Engineer: How does a small helical protein grip a site where exposed strands and loops mix greasy side chains with charges of both signs? The target is a carboxypeptidase regulatory-like domain-containing protein from Planctomycetia.

Target sequence: MNRSWIPTRRHSCFGLLLLAAIASTVGCGDNRRQGIEGTVTFDGQPVPNGNISFIPQGDARGPTAGAVIKDGRFTIDRARGTFTGTFRVEIVAARETAETVADPVTGERVSLREQYIPAKYNVQSELTAEIEAGGSNRLKYELTSK

Starting minibinder: GLSPEERRRIFLRLFRRLLKIIRRRRENGDPDDEELEIAASEFLQSSPIPINMDRLIREAERLPPEEFQRILDAAQ

Predicted structure:
């Protein structure tokens, strides 16, 4: 009897995908990322609600990172953090004003909001951060209206 | 200070970014709630009126795909 019949090896593609998944898992640790935490005040008061962003500057590499500011505090876990280096920092916050308008959808009176953080702390930022490996990157931003 | 036109451009840019994050979540089922929270907060900081962000996000996540895409295109 002829023994030339060879079972097809259709499972090779599945094995290759499994190897790729294993390689991704083994090599995917991002231990270069750093956690960041800190505080933000404006004219001596904690910023109640806002956002902070860390943008790579100069030869710093990696993604932009950011956090919500809540009650003058922010935290960026290591998993979402930056690499080491120098970063430009942008801070924004809005607050309600005494002025009201009619909501164009509901007709209800709502308070207007203003972004009150000066441009030198966001679109024209003068703020920086130095982010270092292995330490707590604990930052303090004391912003002023002047 | 920023001109009204500059504020509007920032508002629309942040709205478009928020919508792209929501689209990614709808398409992939990505549970990255922290990314969404950050983008929603940043958009809210650019808004001249109060927005119920939880409601806006829930409504956007439930829109038919065609309607969602029309809103995304209009935010250009």
């Amino acid at each position: 009897m002829n023994r030339s019949w060879i079972p097809t090896r259709r499972h090779s593609c599945f094995g290759l995908l499994l190897l790729a998944a294993i390689a991704s898992t083994v090599g995917c640790g991002d231990n270069r990322r750093q956690g960041i935490e800190g505080t933000v005040t404006f004219d001596g008061q904690p910023v109640p609600n806002g956002n902070i962003s860390f943008i790579p500057q100069g030869d710093a590499r990696g993604p932009t990172a950011g956090a919500v500011i809540k009650d003058g505090r922010f935290t960026i876990d290591r998993a979402r953090g930056t690499f080491t280096g120098t970063f430009r920092v942008e801070i924004v916050a809005a607050r309600e004003t005494a002025e009201t308008v009619a909501d164009p959808v509901t007709g209800e009176r709502v308070s207007l909001r203003e972004q009150y953080i000066p441009a030198k702390y966001n679109v024209q930022s003068e703020l920086t951060a130095e982010i270092e490996a292995g330490g707590s990157n604990r930052l303090k931003y004391e912003l002023t209206s002047k | 200070g920023l001109s009204p036109e500059e504020r509007r451009r920032i508002f629309l840019r942040l709205f478009r970014r928020l919508l792209k994050i929501i689209r990614r979540r709808r398409e992939n089922g990505d549970p990255d709630d922290e990314e969404l929270e950050i983008a929603a907060s940043e958009f809210l900081q650019s808004s001249p009126i109060p927005i119920n962000m939880d409601r806006l996000i829930r409504e956007a996540e439930r829109l038919p795909p065609e309607e969602f895409q029309r809103i995304l295109d209009a935010a250009q």

Analyst: It has to cover nonpolar patches without stranding charges or hydrogen-bonding groups away from water. The structures here are computed, and every change in binding reflects a prediction of interface quality, not a measurement.

The starting binder works mainly through its second helix. Its D32 and E34 form salt bridges with target R80, I38 rests on target A67, S41 hydrogen-bonds to target N51, and Q45 lies against target G50, V92 and A93. The loop after that helix makes backbone hydrogen bonds with target R113.

Engineer: The first step is I38R/Q45R, both in the second helix. What happens?

Analyst: The pair is predicted to weaken binding greatly, and the complex can no longer be modelled reliably. I38 had covered target A67, while Q45 hydrogen-bonded to the backbone of target A94. Long, charged arginines may suit these close contacts poorly, though this step cannot divide the blame.

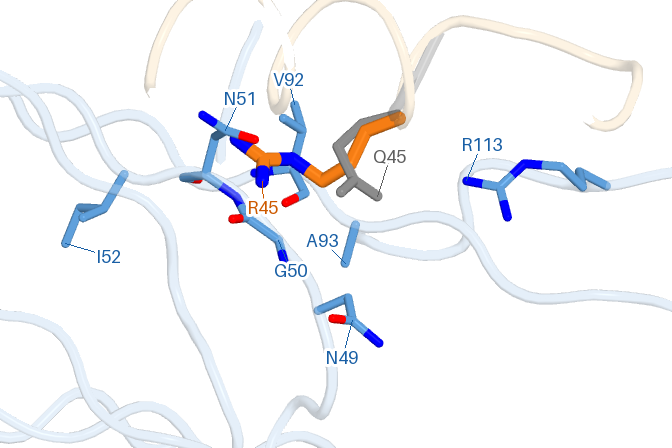
Q45R overlaid on the earlier pose near target G50, V92 and A93, with the old side chain gray, the new one orange and target residues blue. Dashes in these pictures mark polar contacts in a single prediction; the text counts only contacts that most of the models share.

Engineer: What about E34M/E42R on the starting design?

Analyst: Predicted binding is far weaker, with no dependable placement of the binder. Methionine cannot keep E34's salt bridge to target R80, and arginine reverses the charge where E42 lay against target N51. Either could be responsible.

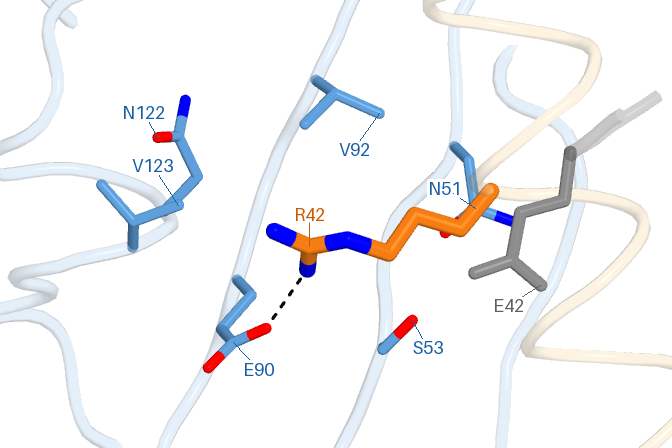
E42R near target N51, E90 and V92.

Engineer: And E34D/I38T?

Analyst: That is predicted to strengthen binding, and it becomes the best design so far. The binder settles into a different position. The shorter D34 pairs with target R33 instead of R80, and the smaller, more polar T38 rests on target S53 and T64 instead of A67.

The first helix gains contacts too: L2 meets target Y116 and P118, and R7 meets target E114. In exchange, the binder gives up the bridge from D32 to target R80 and S41's contacts with target N51 and V68. The gain may come from this whole rearrangement.

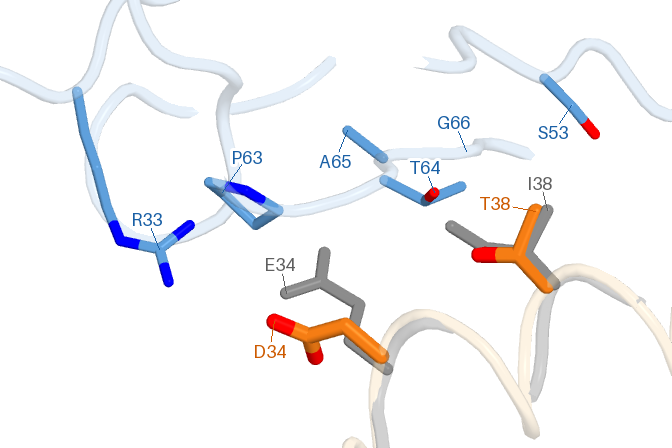
E34D/I38T near target R33, S53 and T64, with the old binder overlaid on the new pose.

Engineer: With those two carried forward, what does R13E do in the first helix?

Analyst: It is predicted to weaken binding severely, leaving the docking uncertain. R13 lay against target V123, probably using the nonpolar stretch of its side chain. Glutamate is shorter and oppositely charged, so either reach or electrostatics could matter.

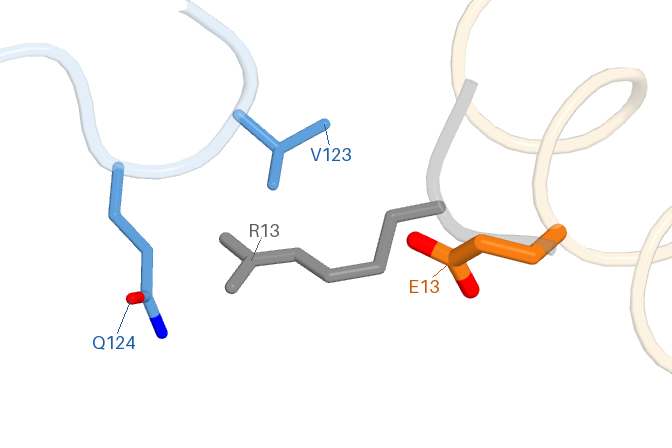
R13E overlaid on the earlier pose beside target V123 and Q124.

Engineer: How about I49M, in the loop after the second helix?

Analyst: Predicted binding is essentially unchanged, so I49 stays. Isoleucine only grazed target V101, L112 and R113, whereas the flexible methionine settles against V101 and L112. The closer hydrophobic contact brings no evident benefit.

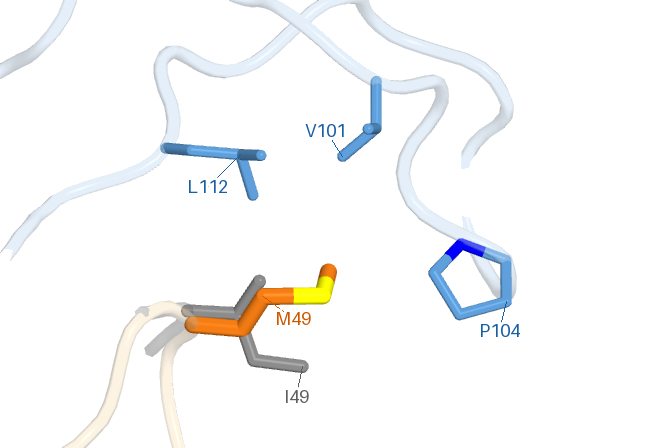
I49M near target V101, P104 and L112.

Engineer: What does E6A do in the first helix?

Analyst: The prediction is much weaker binding. E6 only brushed target P118 and A119, and alanine makes no lasting contact, yet the whole binder moves. L2 and R7 lose their hold on target Y116, P118 and E114, while D34 turns to target R80 and E37 meets target V68, much as in the starting arrangement. E6's own contacts do not explain so large an effect.

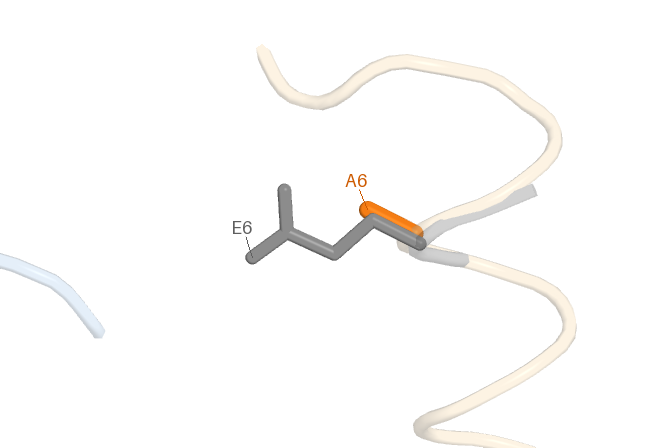
E6A with the old binder overlaid on the new pose and no target residue near enough to draw.

Engineer: Next is E42A/S46F, in the second helix.

Analyst: Together they are predicted to weaken binding sharply, and no trustworthy complex emerges. E42 sat against target E90 and V92, so alanine removes a like-charge pairing but also shortens a contacting side chain. S46 just skimmed target Q115, where phenylalanine may be too bulky. The two effects cannot be separated.

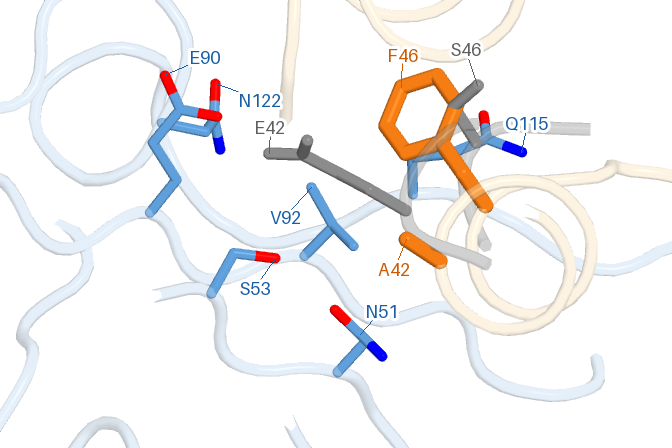
E42A/S46F near target E90, V92 and Q115.

Engineer: And D34L alone?

Analyst: Binding is expected to be far weaker, with the binder's position unresolved. Leucine is branched like aspartate but has no charge to offer target R33. That suggests the salt bridge helps anchor this end of the second helix.

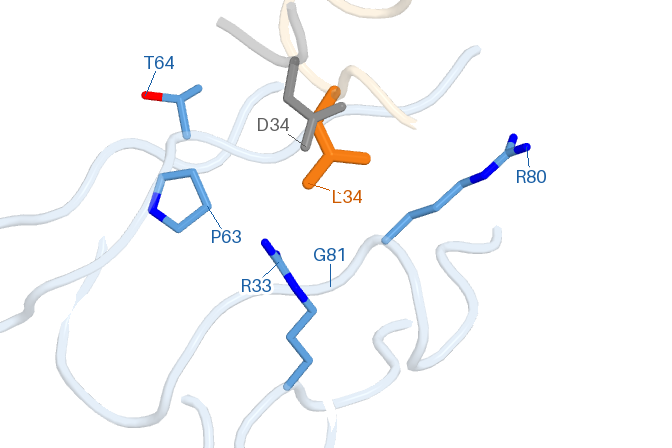
D34L near target R33, P63 and R80.

Engineer: What if T38I restores the original isoleucine?

Analyst: The reversal is predicted to weaken binding greatly. Residue 38 leaves target S53 and T64 for G66 and A67, with a backbone hydrogen bond to target N51. D34 pairs with target R80, S41 regains its bond to target N51, and the L2 and R7 contacts disappear.

This isolates part of the earlier gain: D34 without T38 does not hold the newer arrangement. Threonine's smaller size and hydroxyl plausibly suit the polar patch at target S53 and T64.

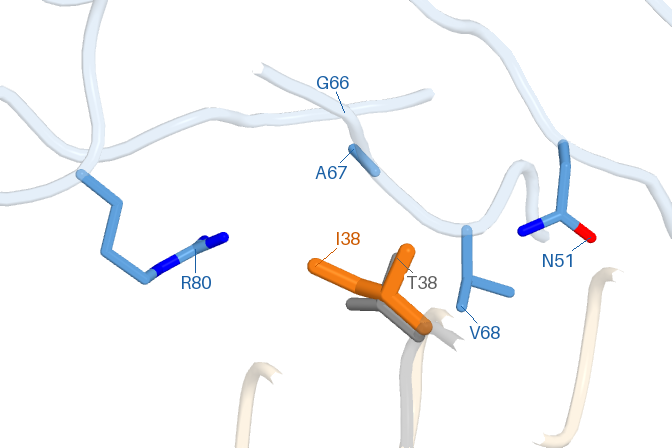
T38I near target N51, G66 and A67, with the old binder overlaid on the new pose.

Engineer: How does D34Y/E42D fare?

Analyst: It is predicted to bind far more weakly, and its orientation is unclear. Tyrosine cannot form the salt bridge with target R33, consistent with the leucine result. D42 keeps its charge but has less reach toward target V92, and its share of the loss is unknown.

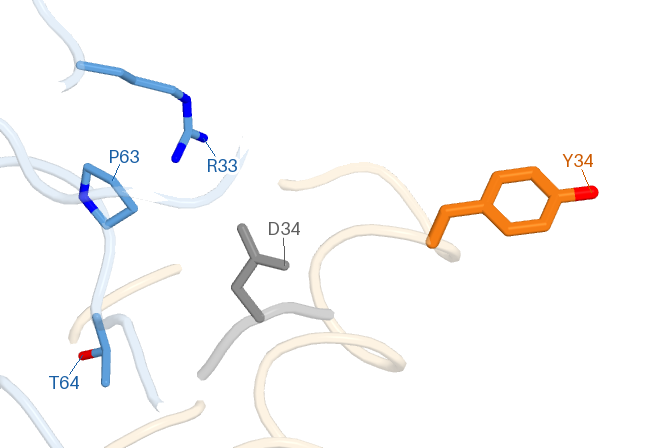
D34Y overlaid on the earlier pose near target R33, P63 and T64.

Engineer: What about L44Y, late in the second helix?

Analyst: It makes little difference to predicted binding and is not kept. The backbone hydrogen bond to target R113 survives, as it needs no particular side chain. Tyrosine adds contact with that arginine, while binder R7 loses its salt bridge to target E114, so the changes may offset each other.

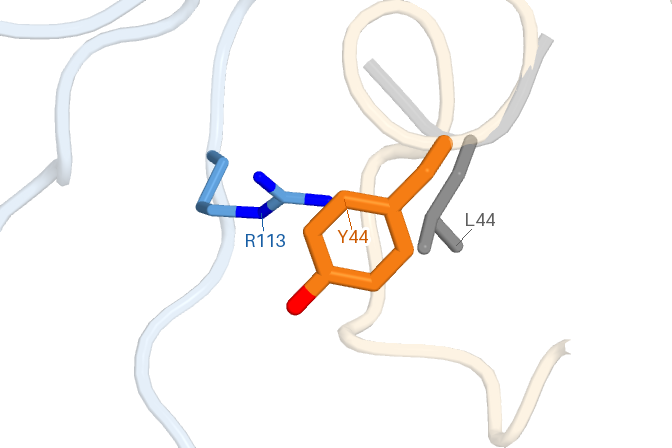
L44Y beside target R113.

Engineer: And Q45R by itself, on the best design so far?

Analyst: A large loss of binding is predicted, with no convincing docked structure. Q45 fitted against target G50 and V92 and hydrogen-bonded to the backbone of target A94. Arginine alone is enough to disrupt this design, probably because the spot accommodates a neutral amide better than a longer, charged group.

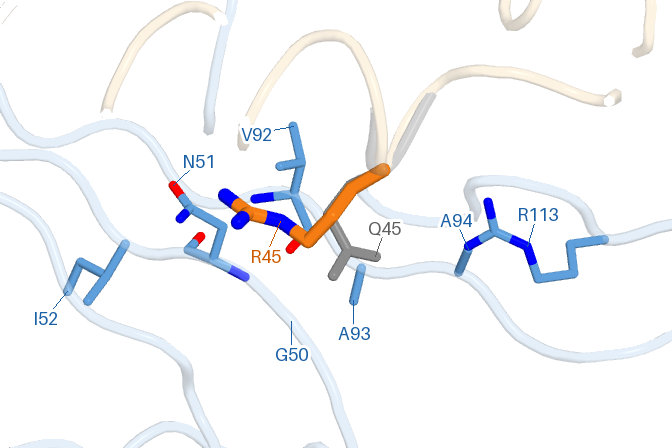
Q45R overlaid on the earlier pose near target G50, V92 and A94.

Engineer: What comes of R13F/T38H?

Analyst: Predicted binding drops steeply, and the model cannot place the binder with assurance. Rings replace both the flexible arginine at target V123 and the compact threonine at target S53 and T64. Either might fit poorly, but neither is tested alone.

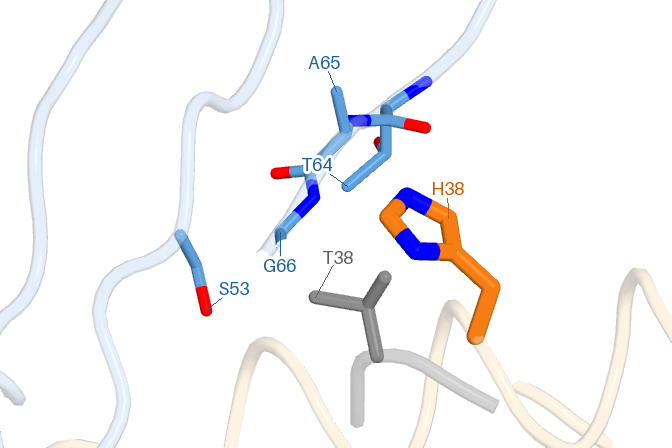
T38H overlaid on the earlier pose near target S53, T64 and G66.

Engineer: And R7N/I10V, both in the first helix?

Analyst: These are predicted to weaken binding, plainly but less drastically. R7 formed a salt bridge with target E114, whereas N7 only grazes target Q115. I10 covered target A119 and V123, and the smaller valine keeps just V123. Both mutations thin this helix's contacts, so both may contribute.

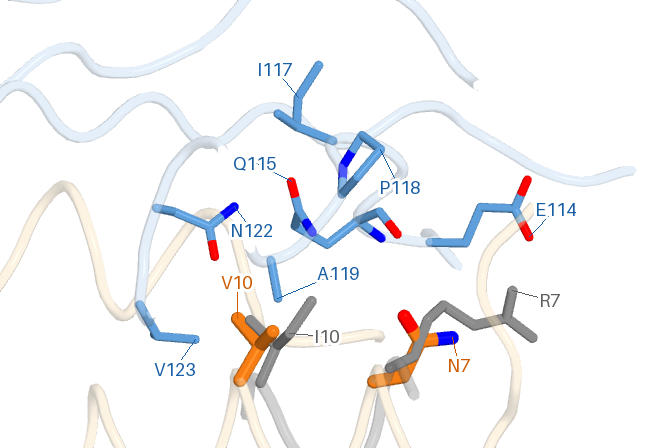
R7N/I10V near target E114, Q115, A119 and V123.

Engineer: What does S41G do in the middle of the second helix?

Analyst: It is predicted to strengthen binding, giving a new best design so far. Serine had only marginal contact with target N51, and the same is true of glycine. Nearby, binder Q45 gains contact with target N51 and loses its hydrogen bond to the backbone of target A94.

Glycine usually costs helix stability, but removing the side chain may let this helix nestle against the target more comfortably. The contacts alone do not settle the reason.

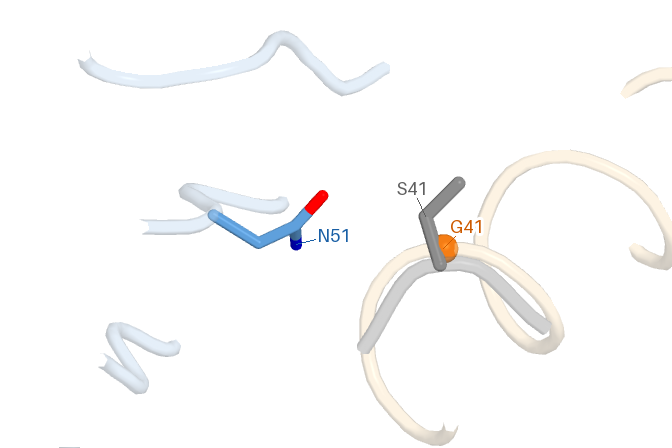
S41G beside target N51.

Engineer: With G41 carried forward too, how does R13E/K20E do?

Analyst: Much weaker binding is predicted, without a well-defined complex. R13 again lay against target V123, while K20 had no persistent partner. R13E was already damaging alone, so it could account for this without any effect from K20E.

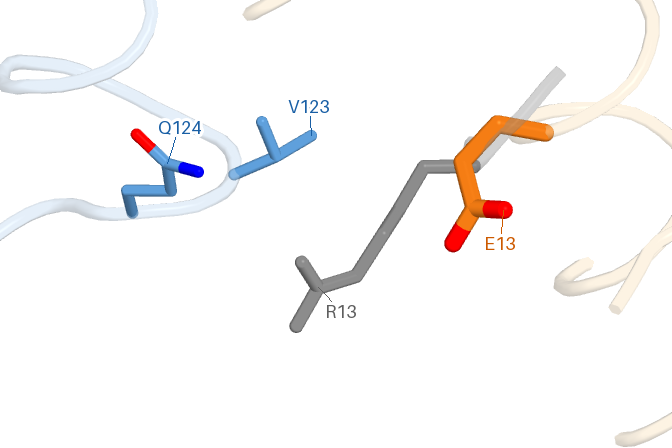
R13E overlaid on the earlier pose near target V123 and Q124.

Engineer: And I49L in the loop?

Analyst: Predicted binding stays about level, and isoleucine is retained. In this design I49 rests on target P104, and leucine trades that for target L112. Taken with methionine, this suggests the patch accepts several nonpolar shapes.

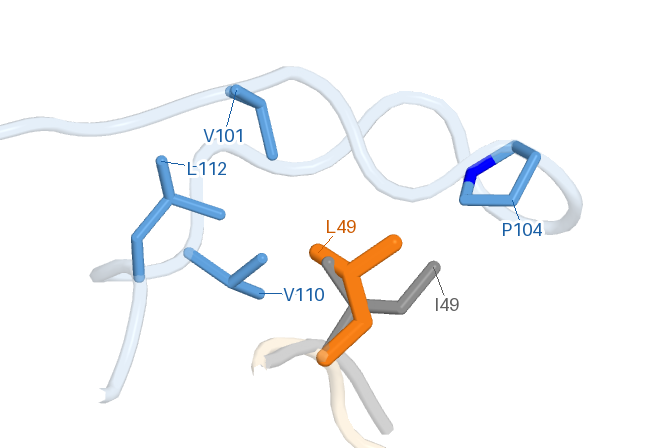
I49L near target V101, P104 and L112.

Engineer: What about R13E/R70A?

Analyst: That pair is predicted to weaken binding heavily, and the binding mode is again uncertain. R70, in the fourth helix, had no regular contact with the target. Replacing R13 beside target V123 is the likelier cause, since every variant containing E13 fares this way.

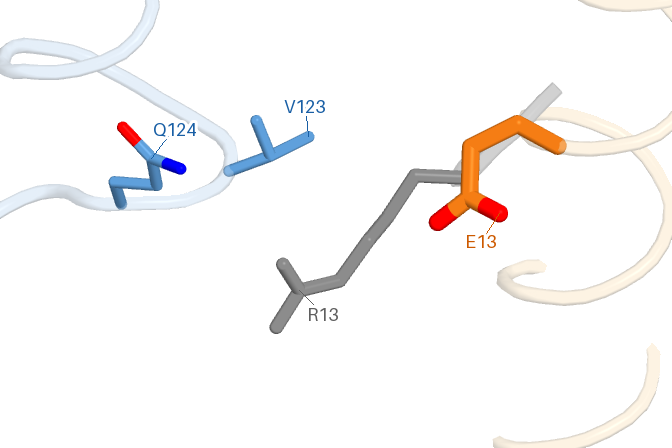
R13E overlaid on the earlier pose, with target V123 and Q124 alongside.

Engineer: And G1S/N28G?

Analyst: No appreciable change in binding is predicted, so neither is adopted. One is at the binder's amino terminus and the other is in the first helix. Neither engages the target consistently before or after, which fits the neutral result.

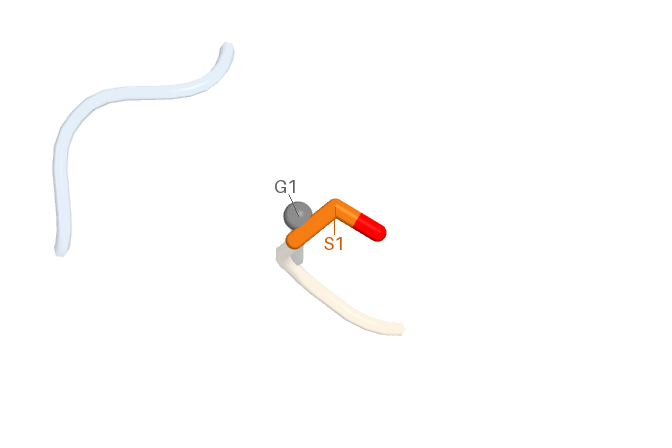
G1S, with no target residue close enough to draw.

Engineer: Which design comes out best overall?

Analyst: The one carrying E34D/I38T/S41G. It is predicted to bind far more strongly than the start, and its interface is modelled with confidence.

Final sequence: GLSPEERRRIFLRLFRRLLKIIRRRRENGDPDDDELETAAGEFLQSSPIPINMDRLIREAERLPPEEFQRILDAAQ

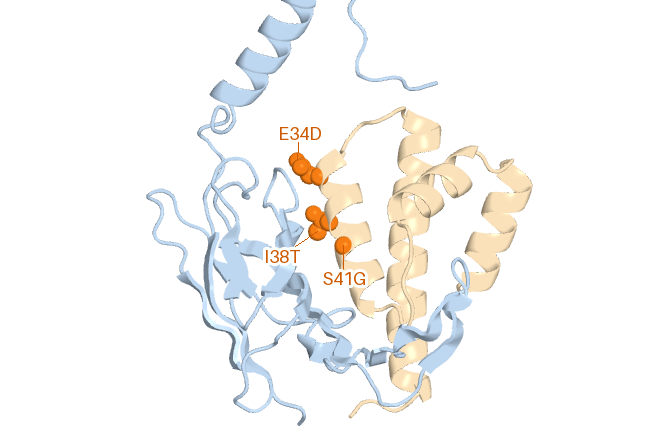
The whole final complex, with the target pale blue, the binder pale orange and the side chains of E34D/I38T/S41G as orange spheres.

Engineer: So what does this target want from a binder?

Analyst: The predictions favor two helices engaged together. On the binder's second helix, they favor an acidic residue at 34 for target R33, a small polar threonine at 38 for target S53 and T64, and glycine over serine at 41. Neutral Q45 fits against target G50, N51 and V92. E42 remains despite neighboring target E90, though it was only ever changed in pairs.

On the first helix, the favored design has nonpolar L2 against target Y116, I117 and P118, and I10 against target A119. Binder I10, L14 and the long side chain of R13 gather around target V123, while R7 and R17 form salt bridges with target E114 and E90. In the loop, P48 makes a backbone hydrogen bond with target R113, and position 49 accepts isoleucine, leucine or methionine.

The predictions argue against losing the charge at 34, restoring isoleucine at 38, putting arginine at 45 or glutamate at 13, and shortening the side chains at 7 and 10 together. They also favor keeping E6, slight as its contacts appear, and show no reward for simply adding contact at 44 or 49.